# Reading a Nanobody Interface on an SCP-Domain Protein

Target, an SCP domain-containing protein from Magnoliopsida: MAMAIATITTLNFHLSKGYETNNQMIQQFLEVQNQARKEVDIPPLKWDPKLATYARAYSNQRRGDCNLVHSSGPFGENIFWGQGNKWSVRDAVAQWVQEGVNYHHESNLCSSQDCTHYTQIVWRTTKNVGCAKVICNSGDTFITCEYYPHGNYVGARPY

Starting design, a nanobody: QVQLQESGGGLVQPGGSLRLSCAASGSTSPPAFMGWYRQAPGKQRELVAAIDIFRYPIYADSVKGRFTISRDNAKNTVYLQMNSLKPEDTAVYYCTALLAGYSPEYWGQGTQVTVSS

Predicted complex (target, then binder):
Amino acid sequence: MAMAIATITTLNFHLSKGYETNNQMIQQFLEVQNQARKEVDIPPLKWDPKLATYARAYSNQRRGDCNLVHSSGPFGENIFWGQGNKWSVRDAVAQWVQEGVNYHHESNLCSSQDCTHYTQIVWRTTKNVGCAKVICNSGDTFITCEYYPHGNYVGARPY
Amino acid sequence: QVQLQESGGGLVQPGGSLRLSCAASGSTSPPAFMGWYRQAPGKQRELVAAIDIFRYPIYADSVKGRFTISRDNAKNTVYLQMNSLKPEDTAVYYCTALLAGYSPEYWGQGTQVTVSS
């Protein structure tokens, strides 16, 4: 009884968690970013599996050191590192979007050290995004989003 | 390491045309992005046009329909065709290149474009 219940519960949790992670993770990546874009009246980003494949390959490359270093590809790129394995993709995207409170659109200036995660998210000419999350060998969380066409041209406005 | 050489600037009458060129040397592969910025006296440097390695262009609103950016990946060269030039296009035009999406930008020394009657 107890072993069979634990086995069924473990299997259901694993299957549910696996399925939820794939589809729910995509929705979590898109939902907060596209809400930020709606707030400035630009079209939503669309998920691109090729960008997601690139993001996963790059995130896997970082698993050994988890260093917050950008890839060498031609895409726009947001990266996140968090200590431990409890960071959700929604947490990472929310932190990127929160930079928007320091972005001053009229002057196109950032009142903090960095608004570039936010400005890439709301970049009008960027059409597509693809993202991945990995847990590094250290147990820390690394998340990558790739954007095409690239945003954040120096001196240009996101919208 | 990467060096950018602009050419094609000069003096031109309003309504005229110029074609700027910029060759990137010191890189074994085409830059991920190439583009043009300009700076007029007393103004901040502004993006004019940029083009990625897949040849997707972007333009500042002030030049759309008048300027065309293109690139030759075999020559690591970017071009800016400037038509219907106006006095407000007068500026130093700087070539820029990014080897990757988040690498430091490389800049040329600039070429003067002057539009006056």
């Amino acid at each position: 009884m107890a072993m069979a219940i634990a086995t069924i519960t473990t299997l259901n949790f694993h299957l549910s968690k696996g399925y939820e992670t794939n589809n729910q993770m995509i929705q979590q990546f898109l939902e907060v970013q596209n809400q930020a874009r709606k707030e400035v009246d630009i079209p939503p980003l669309k998920w691109d599996p090729k960008l997601a494949t690139y993001a996963r390959a790059y995130s896997n490359q970082r698993r050994g050191d988890c260093n917050l270093v950008h890839s060498s590809g031609p895409f726009g790129e947001n990266i996140f590192w968090g200590q431990g394995n409890k960071w959700s993709v929604r947490d990472a995207v929310a932190q990127w979007v929160q930079e928007g409170v320091n972005y001053h659109h009229e002057s196109n200036l950032c009142s903090s050290q960095d608004c570039t995660h936010y400005t890439q998210i709301v970049w009008r000419t960027t059409k597509n995004v693809g993202c991945a999350k990995v847990i590094c060998n250290s147990g820390d969380t690394f998340i990558t989003c790739e954007y095409y066409p690239h945003g954040n041209y120096v001196g240009a406005r996101p919208y | 390491q990467v060096q950018l050489q602009e050419s094609g600037g000069g003096l031109v009458q309003p309504g005229g045309s110029l074609r700027l060129s910029c060759a990137a040397s010191g890189s074994t592969s085409p830059p991920a992005f190439m583009g043009w910025y300009r700076q007029a006296p007393g103004k901040q440097r502004e993006l004019v046009a940029a083009i990625d390695i897949f040849r997707y262009p972007i333009y500042a609103d002030s030049v759309k329909g008048r300027f065309t950016i293109s690139r030759d990946n075999a020559k690591n060269t970017v071009y800016l065709q400037m038509n219907s030039l106006k006095p407000e296009d007068t500026a130093v035009y700087y070539c820029t290149a990014l080897l990757a999406g988040y690498s430091p930008e490389y800049w040329g020394q600039g070429t003067q474009v002057t539009v006056s009657s």

The chains are numbered sequentially from their first residue, so the nanobody positions do not follow an antibody numbering scheme. Nothing here was measured at the bench: structures and binding outcomes alike are computed.

The site on the target is mostly loop. One stretch runs from H70 to F75. Another runs from P149 through H150, Y153 and V154 to R157, with Y148 at the end of a strand and T125 nearby. It is rich in rings and nonpolar surface, with histidines and exposed backbone offering polar partners.

In the starting model, the binder's CDR1 residues A32 and F33 sit by P74. CDR2 reaches Y148, P149 and Y153 through D52, F54, Y56, A50 and I58. CDR3 runs along H70 to G73 and on to E77. The framework residues Y37 and L47 touch V154 and Y153.

Each candidate below is built on the best design so far and compared with it. Try to answer each problem before reading its solution.

## The CDR3 loop

Problem: Would E105A, late in the binder's CDR3, strengthen how the binder grips the target?

Solution: Yes, it strengthens predicted binding by a wide margin, and the edit is carried forward. E105 rests against the target's V154, while A105 makes no steady contact. Elsewhere, the binder's F54 adds packing on F75. A likely reason is that a charged side chain gains little beside a nonpolar valine, so removing it costs nothing useful.

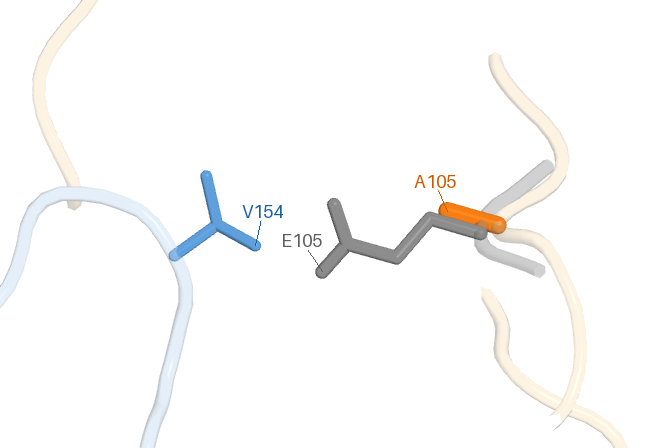
Close-up of E105A beside target residue V154, with the old side chain in gray, the new one in orange and the target in blue. Each close-up shows one of several predicted models, with close polar atoms joined by dashes; the text follows the consensus of the predictions, so the two can differ.

Problem: Evaluate Y102N, at the tip of the binder's CDR3: better binder, worse binder, or equivalent?

Solution: Equivalent, as far as the prediction can tell, so the best design so far keeps Y102. The tyrosine packs on H70, G76 and E77 of the target, and its side chain hydrogen-bonds to the backbone of E77. The smaller N102 keeps only the H70 contact. In exchange, the binder's L47 packs on Y153 and the backbone of G101 bonds to H150. These gains may roughly offset what the lost ring provided.

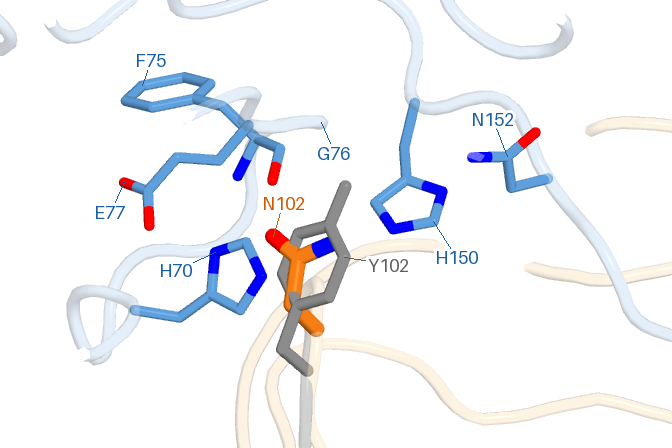
Close-up of Y102N with target residues H70, F75, G76, E77, H150 and N152.

## CDR2, CDR1 and the CDR3 tip

Problem: Would you kindly tell me whether the variant with D52L and F54I, both in the binder's CDR2, is a gain or a loss for binding, in your view?

Solution: Seemingly a loss, and a large one in the prediction; neither edit is kept. D52 hydrogen-bonds to the target's Y148, and F54 packs on P74, F75 and Y148. With both changed, the model cannot place the new side chains reliably. Leucine cannot replace the aspartate's hydrogen bond and isoleucine has no aromatic ring, so either edit could be responsible. The pair does not show which.

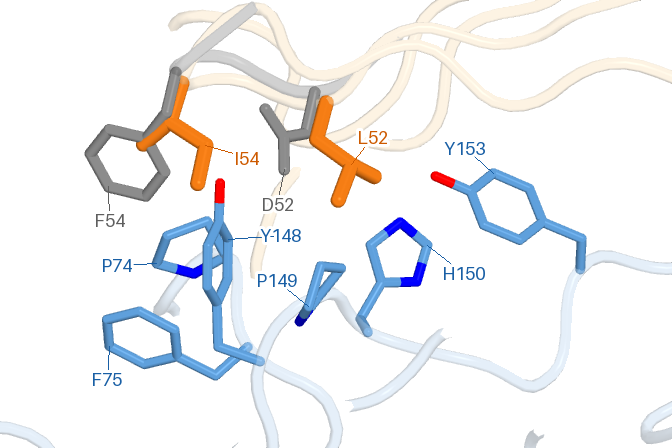
Close-up of D52L and F54I, laid onto the earlier design's pose, with target residues P74, F75, Y148, P149, H150 and Y153.

Problem: Would F33H in CDR1, together with Y102N in CDR3, strengthen how the binder grips the target?

Solution: Yes, binding is predicted to improve, and both edits are carried forward. F33 packs on P74 and H150. H33 still packs on H150, and its side chain adds hydrogen bonds to Y153 and to the backbone of P74. N102 packs on H70 and bonds to the backbone of F75. Y102N alone made no clear difference, so the gain probably comes from F33H or from the pairing. Histidine's mix of ring and polarity plausibly suits this spot.

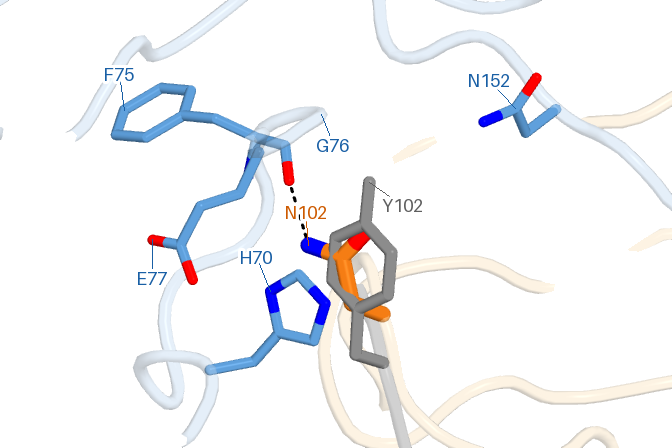
Close-up of Y102N with target residues H70, F75, G76, E77 and N152.

Problem: Evaluate F54Q and Y56R in CDR2 with N102V in CDR3: better binder, worse binder, or equivalent?

Solution: Worse binder, by a large predicted margin, and the best design so far is unchanged. Before the edits, F54 packs on P74 and Y148, Y56 packs on P149, and N102 touches H70 while bonding to the backbone of F75. Afterward, none of the three has a trustworthy placement. Two aromatic rings give way to polar or charged chains on a largely nonpolar surface, which may be the main cost, but the three edits cannot be separated.

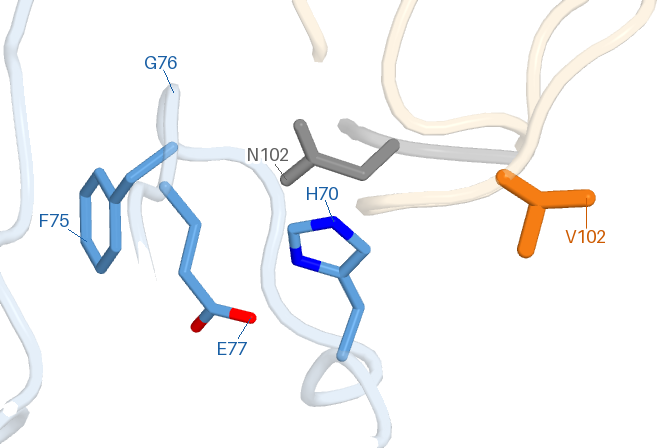
Close-up of N102V, laid onto the earlier design's pose, with target residues H70, F75, G76 and E77.

Problem: Would you kindly tell me whether the variant with I58Y in CDR2 and N102S in CDR3 is a gain or a loss for binding, in your view?

Solution: Seemingly a gain in predicted binding, and both edits join the best design so far. I58 packs on Y153 of the target; Y58 keeps that contact and adds A156. S102 gives up the bond to the backbone of F75, but packs on H70 and hydrogen-bonds to it. The broader aromatic surface of Y58 is a reasonable explanation, though the two edits were never tested apart.

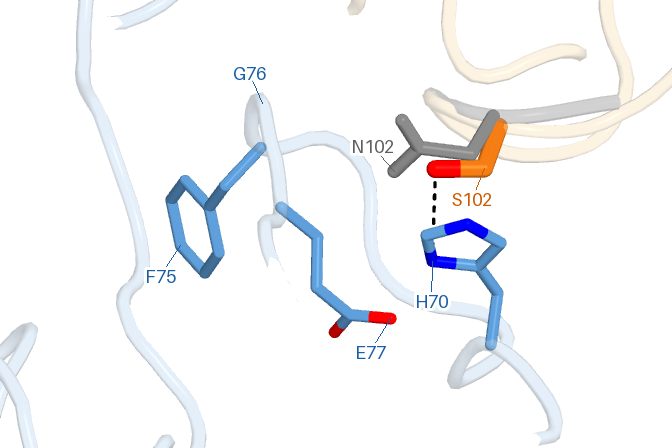
Close-up of N102S with target residues H70, F75, G76 and E77.

## CDR2 beside the Y148 to Y153 stretch

Problem: Would F54W and Y58L, both in CDR2, strengthen how the binder grips the target?

Solution: No, the grip is predicted to weaken badly, and neither edit is kept. W54 touches the same three target residues as F54 did: P74, F75 and Y148. L58 stays on Y153 but trades A156 for T125. Contacts this similar do not explain so large a drop. Leucine's missing ring or tryptophan's extra bulk might contribute, but that is a guess.

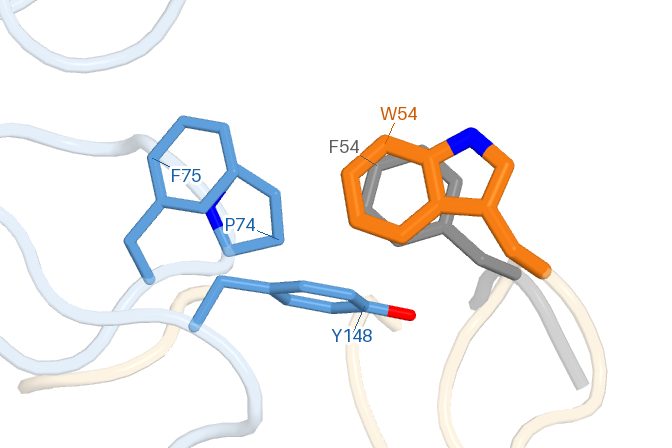
Close-up of F54W with target residues P74, F75 and Y148.

Problem: Evaluate Y56F in CDR2 with L98R and G101P in CDR3: better binder, worse binder, or equivalent?

Solution: Better binder, according to the prediction, and all three edits are carried forward. F56 keeps the packing of Y56 on P149 and adds T125. R98 only grazes V154, where L98 had no steady contact. G101 had backbone hydrogen bonds to G73 and H150; P101 instead packs on P74 and H150. H33 now bonds to H150 rather than to Y153 and the backbone of P74, and D52 loses its bond to Y148. The added nonpolar packing may outweigh the lost hydrogen bonds, but no single edit can claim the credit.

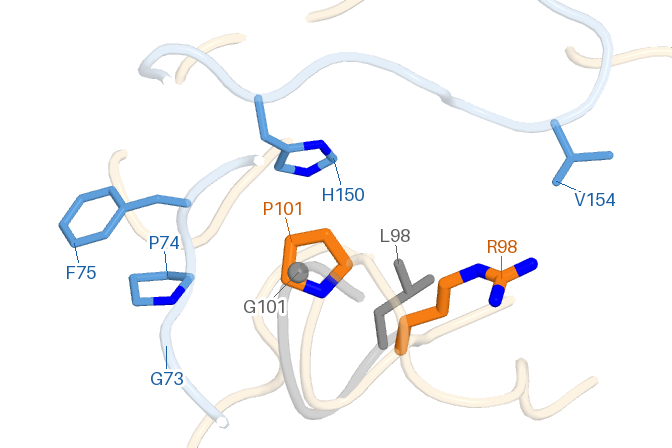
Close-up of L98R and G101P with target residues G73, P74, F75, H150 and V154.

Problem: Would you kindly tell me whether the variant with A50Y and Y58R in CDR2 and P101Y in CDR3 is a gain or a loss for binding, in your view?

Solution: Seemingly a loss, with predicted binding far weaker, so the best design so far stands. Yet the modelled contacts multiply. Y50 adds H150 to A50's packing on Y153. R58 hydrogen-bonds to T125, though it leaves A156. Y101 packs along P74, F75, G76, E77 and H150, bonds to Q120 and N152, and restores a backbone bond to G73. The contacts therefore do not explain the result, and a longer contact list is no guarantee of a better predicted binder.

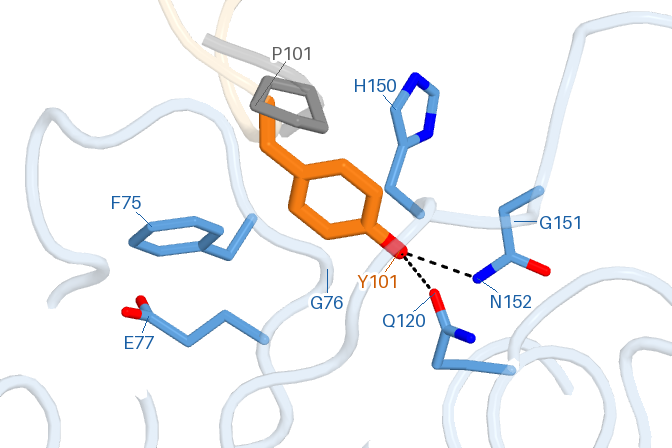
Close-up of P101Y with target residues F75, G76, E77, Q120, H150, G151 and N152.

## The middle of CDR2

Problem: Would D52V, in the binder's CDR2, strengthen how the binder grips the target?

Solution: No, it weakens the predicted grip severely, and D52 stays. In the best design so far, D52 has only marginal contact with Y148, P149, H150 and Y153. The model finds no reliable position for V52. As this is a single edit, the loss belongs to position 52. Valine lacks the aspartate's charge and hydrogen-bonding ability, which is a plausible cause, though such faint contacts would not have foretold so large an effect.

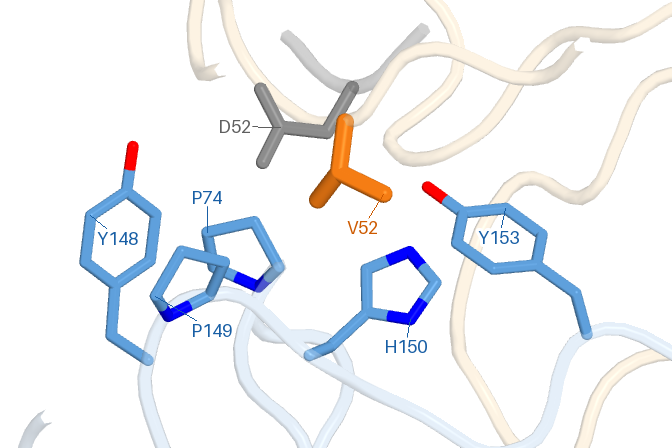
Close-up of D52V, laid onto the earlier design's pose, with target residues P74, Y148, P149, H150 and Y153.

Problem: Evaluate A50K and Y58I, both in CDR2: better binder, worse binder, or equivalent?

Solution: Worse binder, by a large margin in the prediction, and neither edit is kept. A50 packs on the target's Y153, and Y58 packs on Y153 and A156. Neither replacement can be placed with confidence. The starting design already carried I58, so the long, charged lysine in place of a small alanine is the likelier culprit. That remains an inference, because the rest of the binder has changed since then.

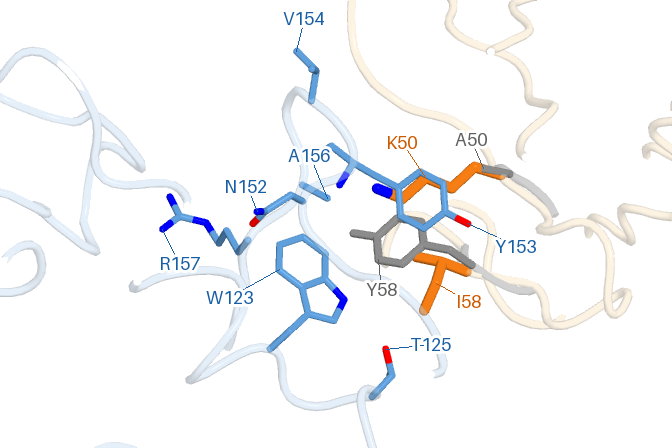
Close-up of A50K and Y58I, laid onto the earlier design's pose, with target residues W123, T125, N152, Y153, V154, A156 and R157.

## CDR1, CDR2 and CDR3 around the histidines

Problem: Would you kindly tell me whether the variant with H33V in CDR1 and A50S in CDR2 is a gain or a loss for binding, in your view?

Solution: Seemingly a loss of predicted binding, and the best design so far is unchanged. H33 packs on H150 and Y153 and hydrogen-bonds to H150; V33 keeps only the packing on H150. S50 still packs on Y153. D52 regains its bond to Y148 and P101 reaches F75, while Y37 loses its packing on V154. Valine's side chain cannot hydrogen-bond, which fits the result, but A50S may share the blame.

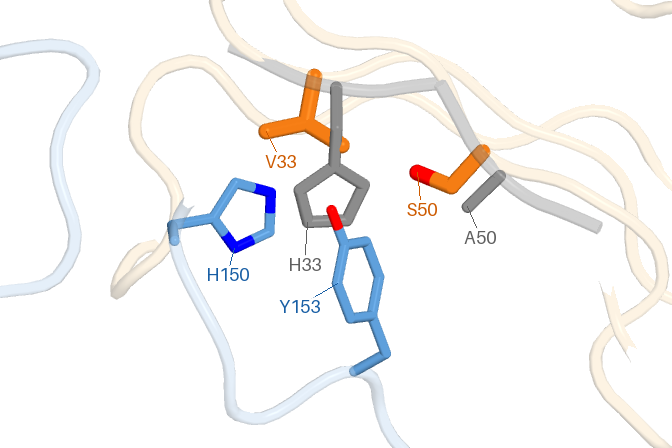
Close-up of H33V and A50S with target residues H150 and Y153.

Problem: Would D52G and F56H in CDR2, with S102T in CDR3, strengthen how the binder grips the target?

Solution: No, the predicted grip is far weaker, and none of the edits is kept. D52 lies at the edge of the Y148 to Y153 stretch, F56 packs on T125 and P149, and S102 packs on H70. All three replacements lack a dependable placement. Glycine removes the aspartate's charged side chain, a likely contributor given how D52V fared, but the shares of F56H and S102T are unknown.

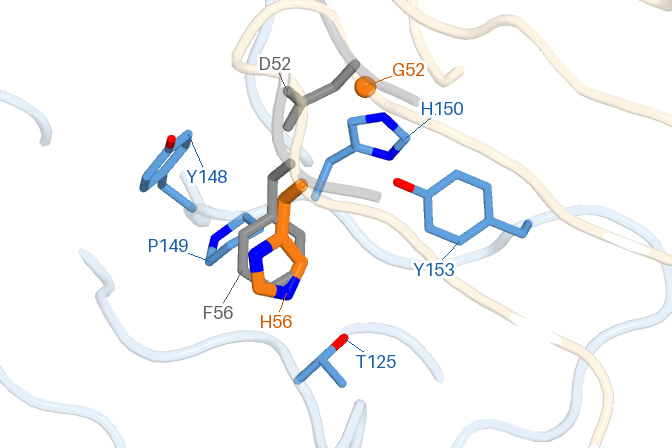
Close-up of D52G and F56H with target residues T125, Y148, P149, H150 and Y153.

Problem: Evaluate A50L and F56W, both in CDR2: better binder, worse binder, or equivalent?

Solution: Worse binder, the prediction says, so A50 and F56 remain. L50 still packs on Y153, as A50 did. W56 holds P149 but loses T125, and the framework residue L47 drops its contact with Y153. D52 recovers its hydrogen bond to Y148, evidently without rescuing the design. Extra bulk at both positions may disturb the neighboring packing, though the pair leaves the cause shared.

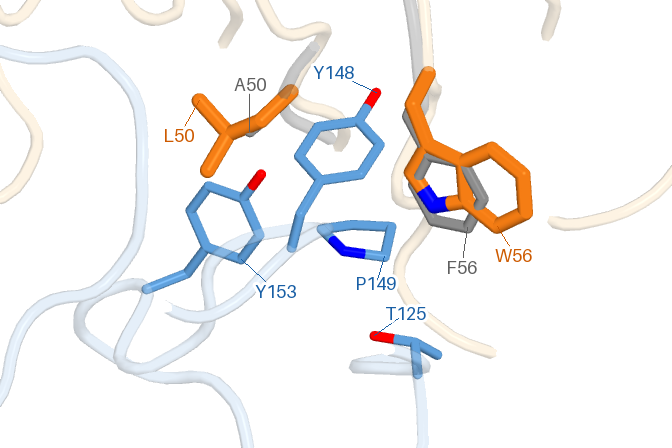
Close-up of A50L and F56W with target residues T125, Y148, P149 and Y153.

Problem: Would you kindly tell me whether the variant with A32N in CDR1, F56W in CDR2 and S102K in CDR3 is a gain or a loss for binding, in your view?

Solution: Seemingly a loss, and a large one in the prediction; the best design so far is kept. N32 retains A32's packing on P74 and adds a side-chain bond to the backbone of S72. W56 again loses T125, and K102 packs on H70 as S102 did. H33 shifts from Y153 to P74, and D52 regains Y148. These contacts do not account for the size of the drop, and the three edits cannot be told apart.

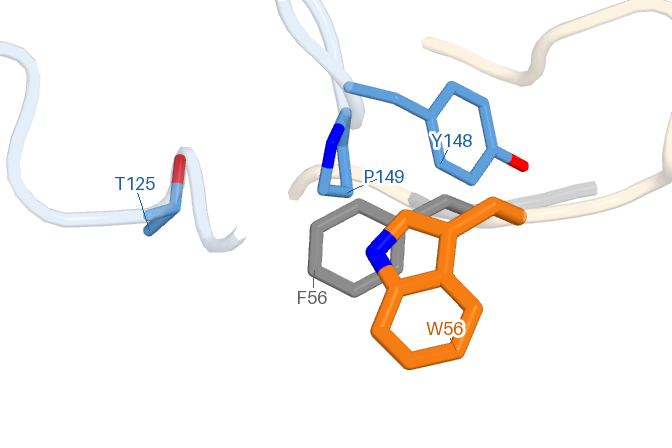
Close-up of F56W with target residues T125, Y148 and P149.

## The whole interface

The overall best design carries F33H, Y56F, I58Y, L98R, G101P, Y102S and E105A relative to the start, and is predicted to bind far better: QVQLQESGGGLVQPGGSLRLSCAASGSTSPPAHMGWYRQAPGKQRELVAAIDIFRFPYYADSVKGRFTISRDNAKNTVYLQMNSLKPEDTAVYYCTARLAPSSPAYWGQGTQVTVSS

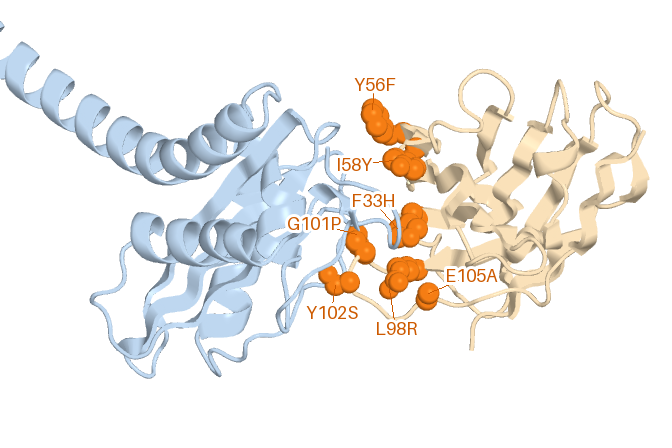
The whole final complex, with the target in pale blue, the binder in pale orange and the side chains that differ from the start as orange spheres.

## What this target wants from a binder

The predictions favor an aromatic CDR2 laid over the target's prolines and tyrosines. F54 covers P74, F75 and Y148, F56 covers P149 and T125, and Y58 covers Y153 and A156. Replacements at these positions appear only in losing combinations, including the larger ring of tryptophan at 54 and 56, so shape may matter as well as aromaticity.

Position 52 calls for aspartate. Leucine, valine and glycine all accompany large predicted losses, and valine does so alone. Position 50 seems to prefer a small alanine against Y153: tyrosine, lysine, serine and leucine all fare worse, though always alongside another edit.

Histidine suits position 33, where it can both pack and hydrogen-bond near H150. In CDR3, P101 packs on P74 and H150, and a small polar serine at 102 meets H70. Position 102 tolerated a swap from tyrosine to asparagine, while valine, threonine and lysine appear only in losing groups. At 105, avoid a charged glutamate facing V154. The value of R98 is unresolved.

Above all, the predictions favor keeping D52 and the CDR2 rings, and judging a new side chain by more than the number of contacts it makes.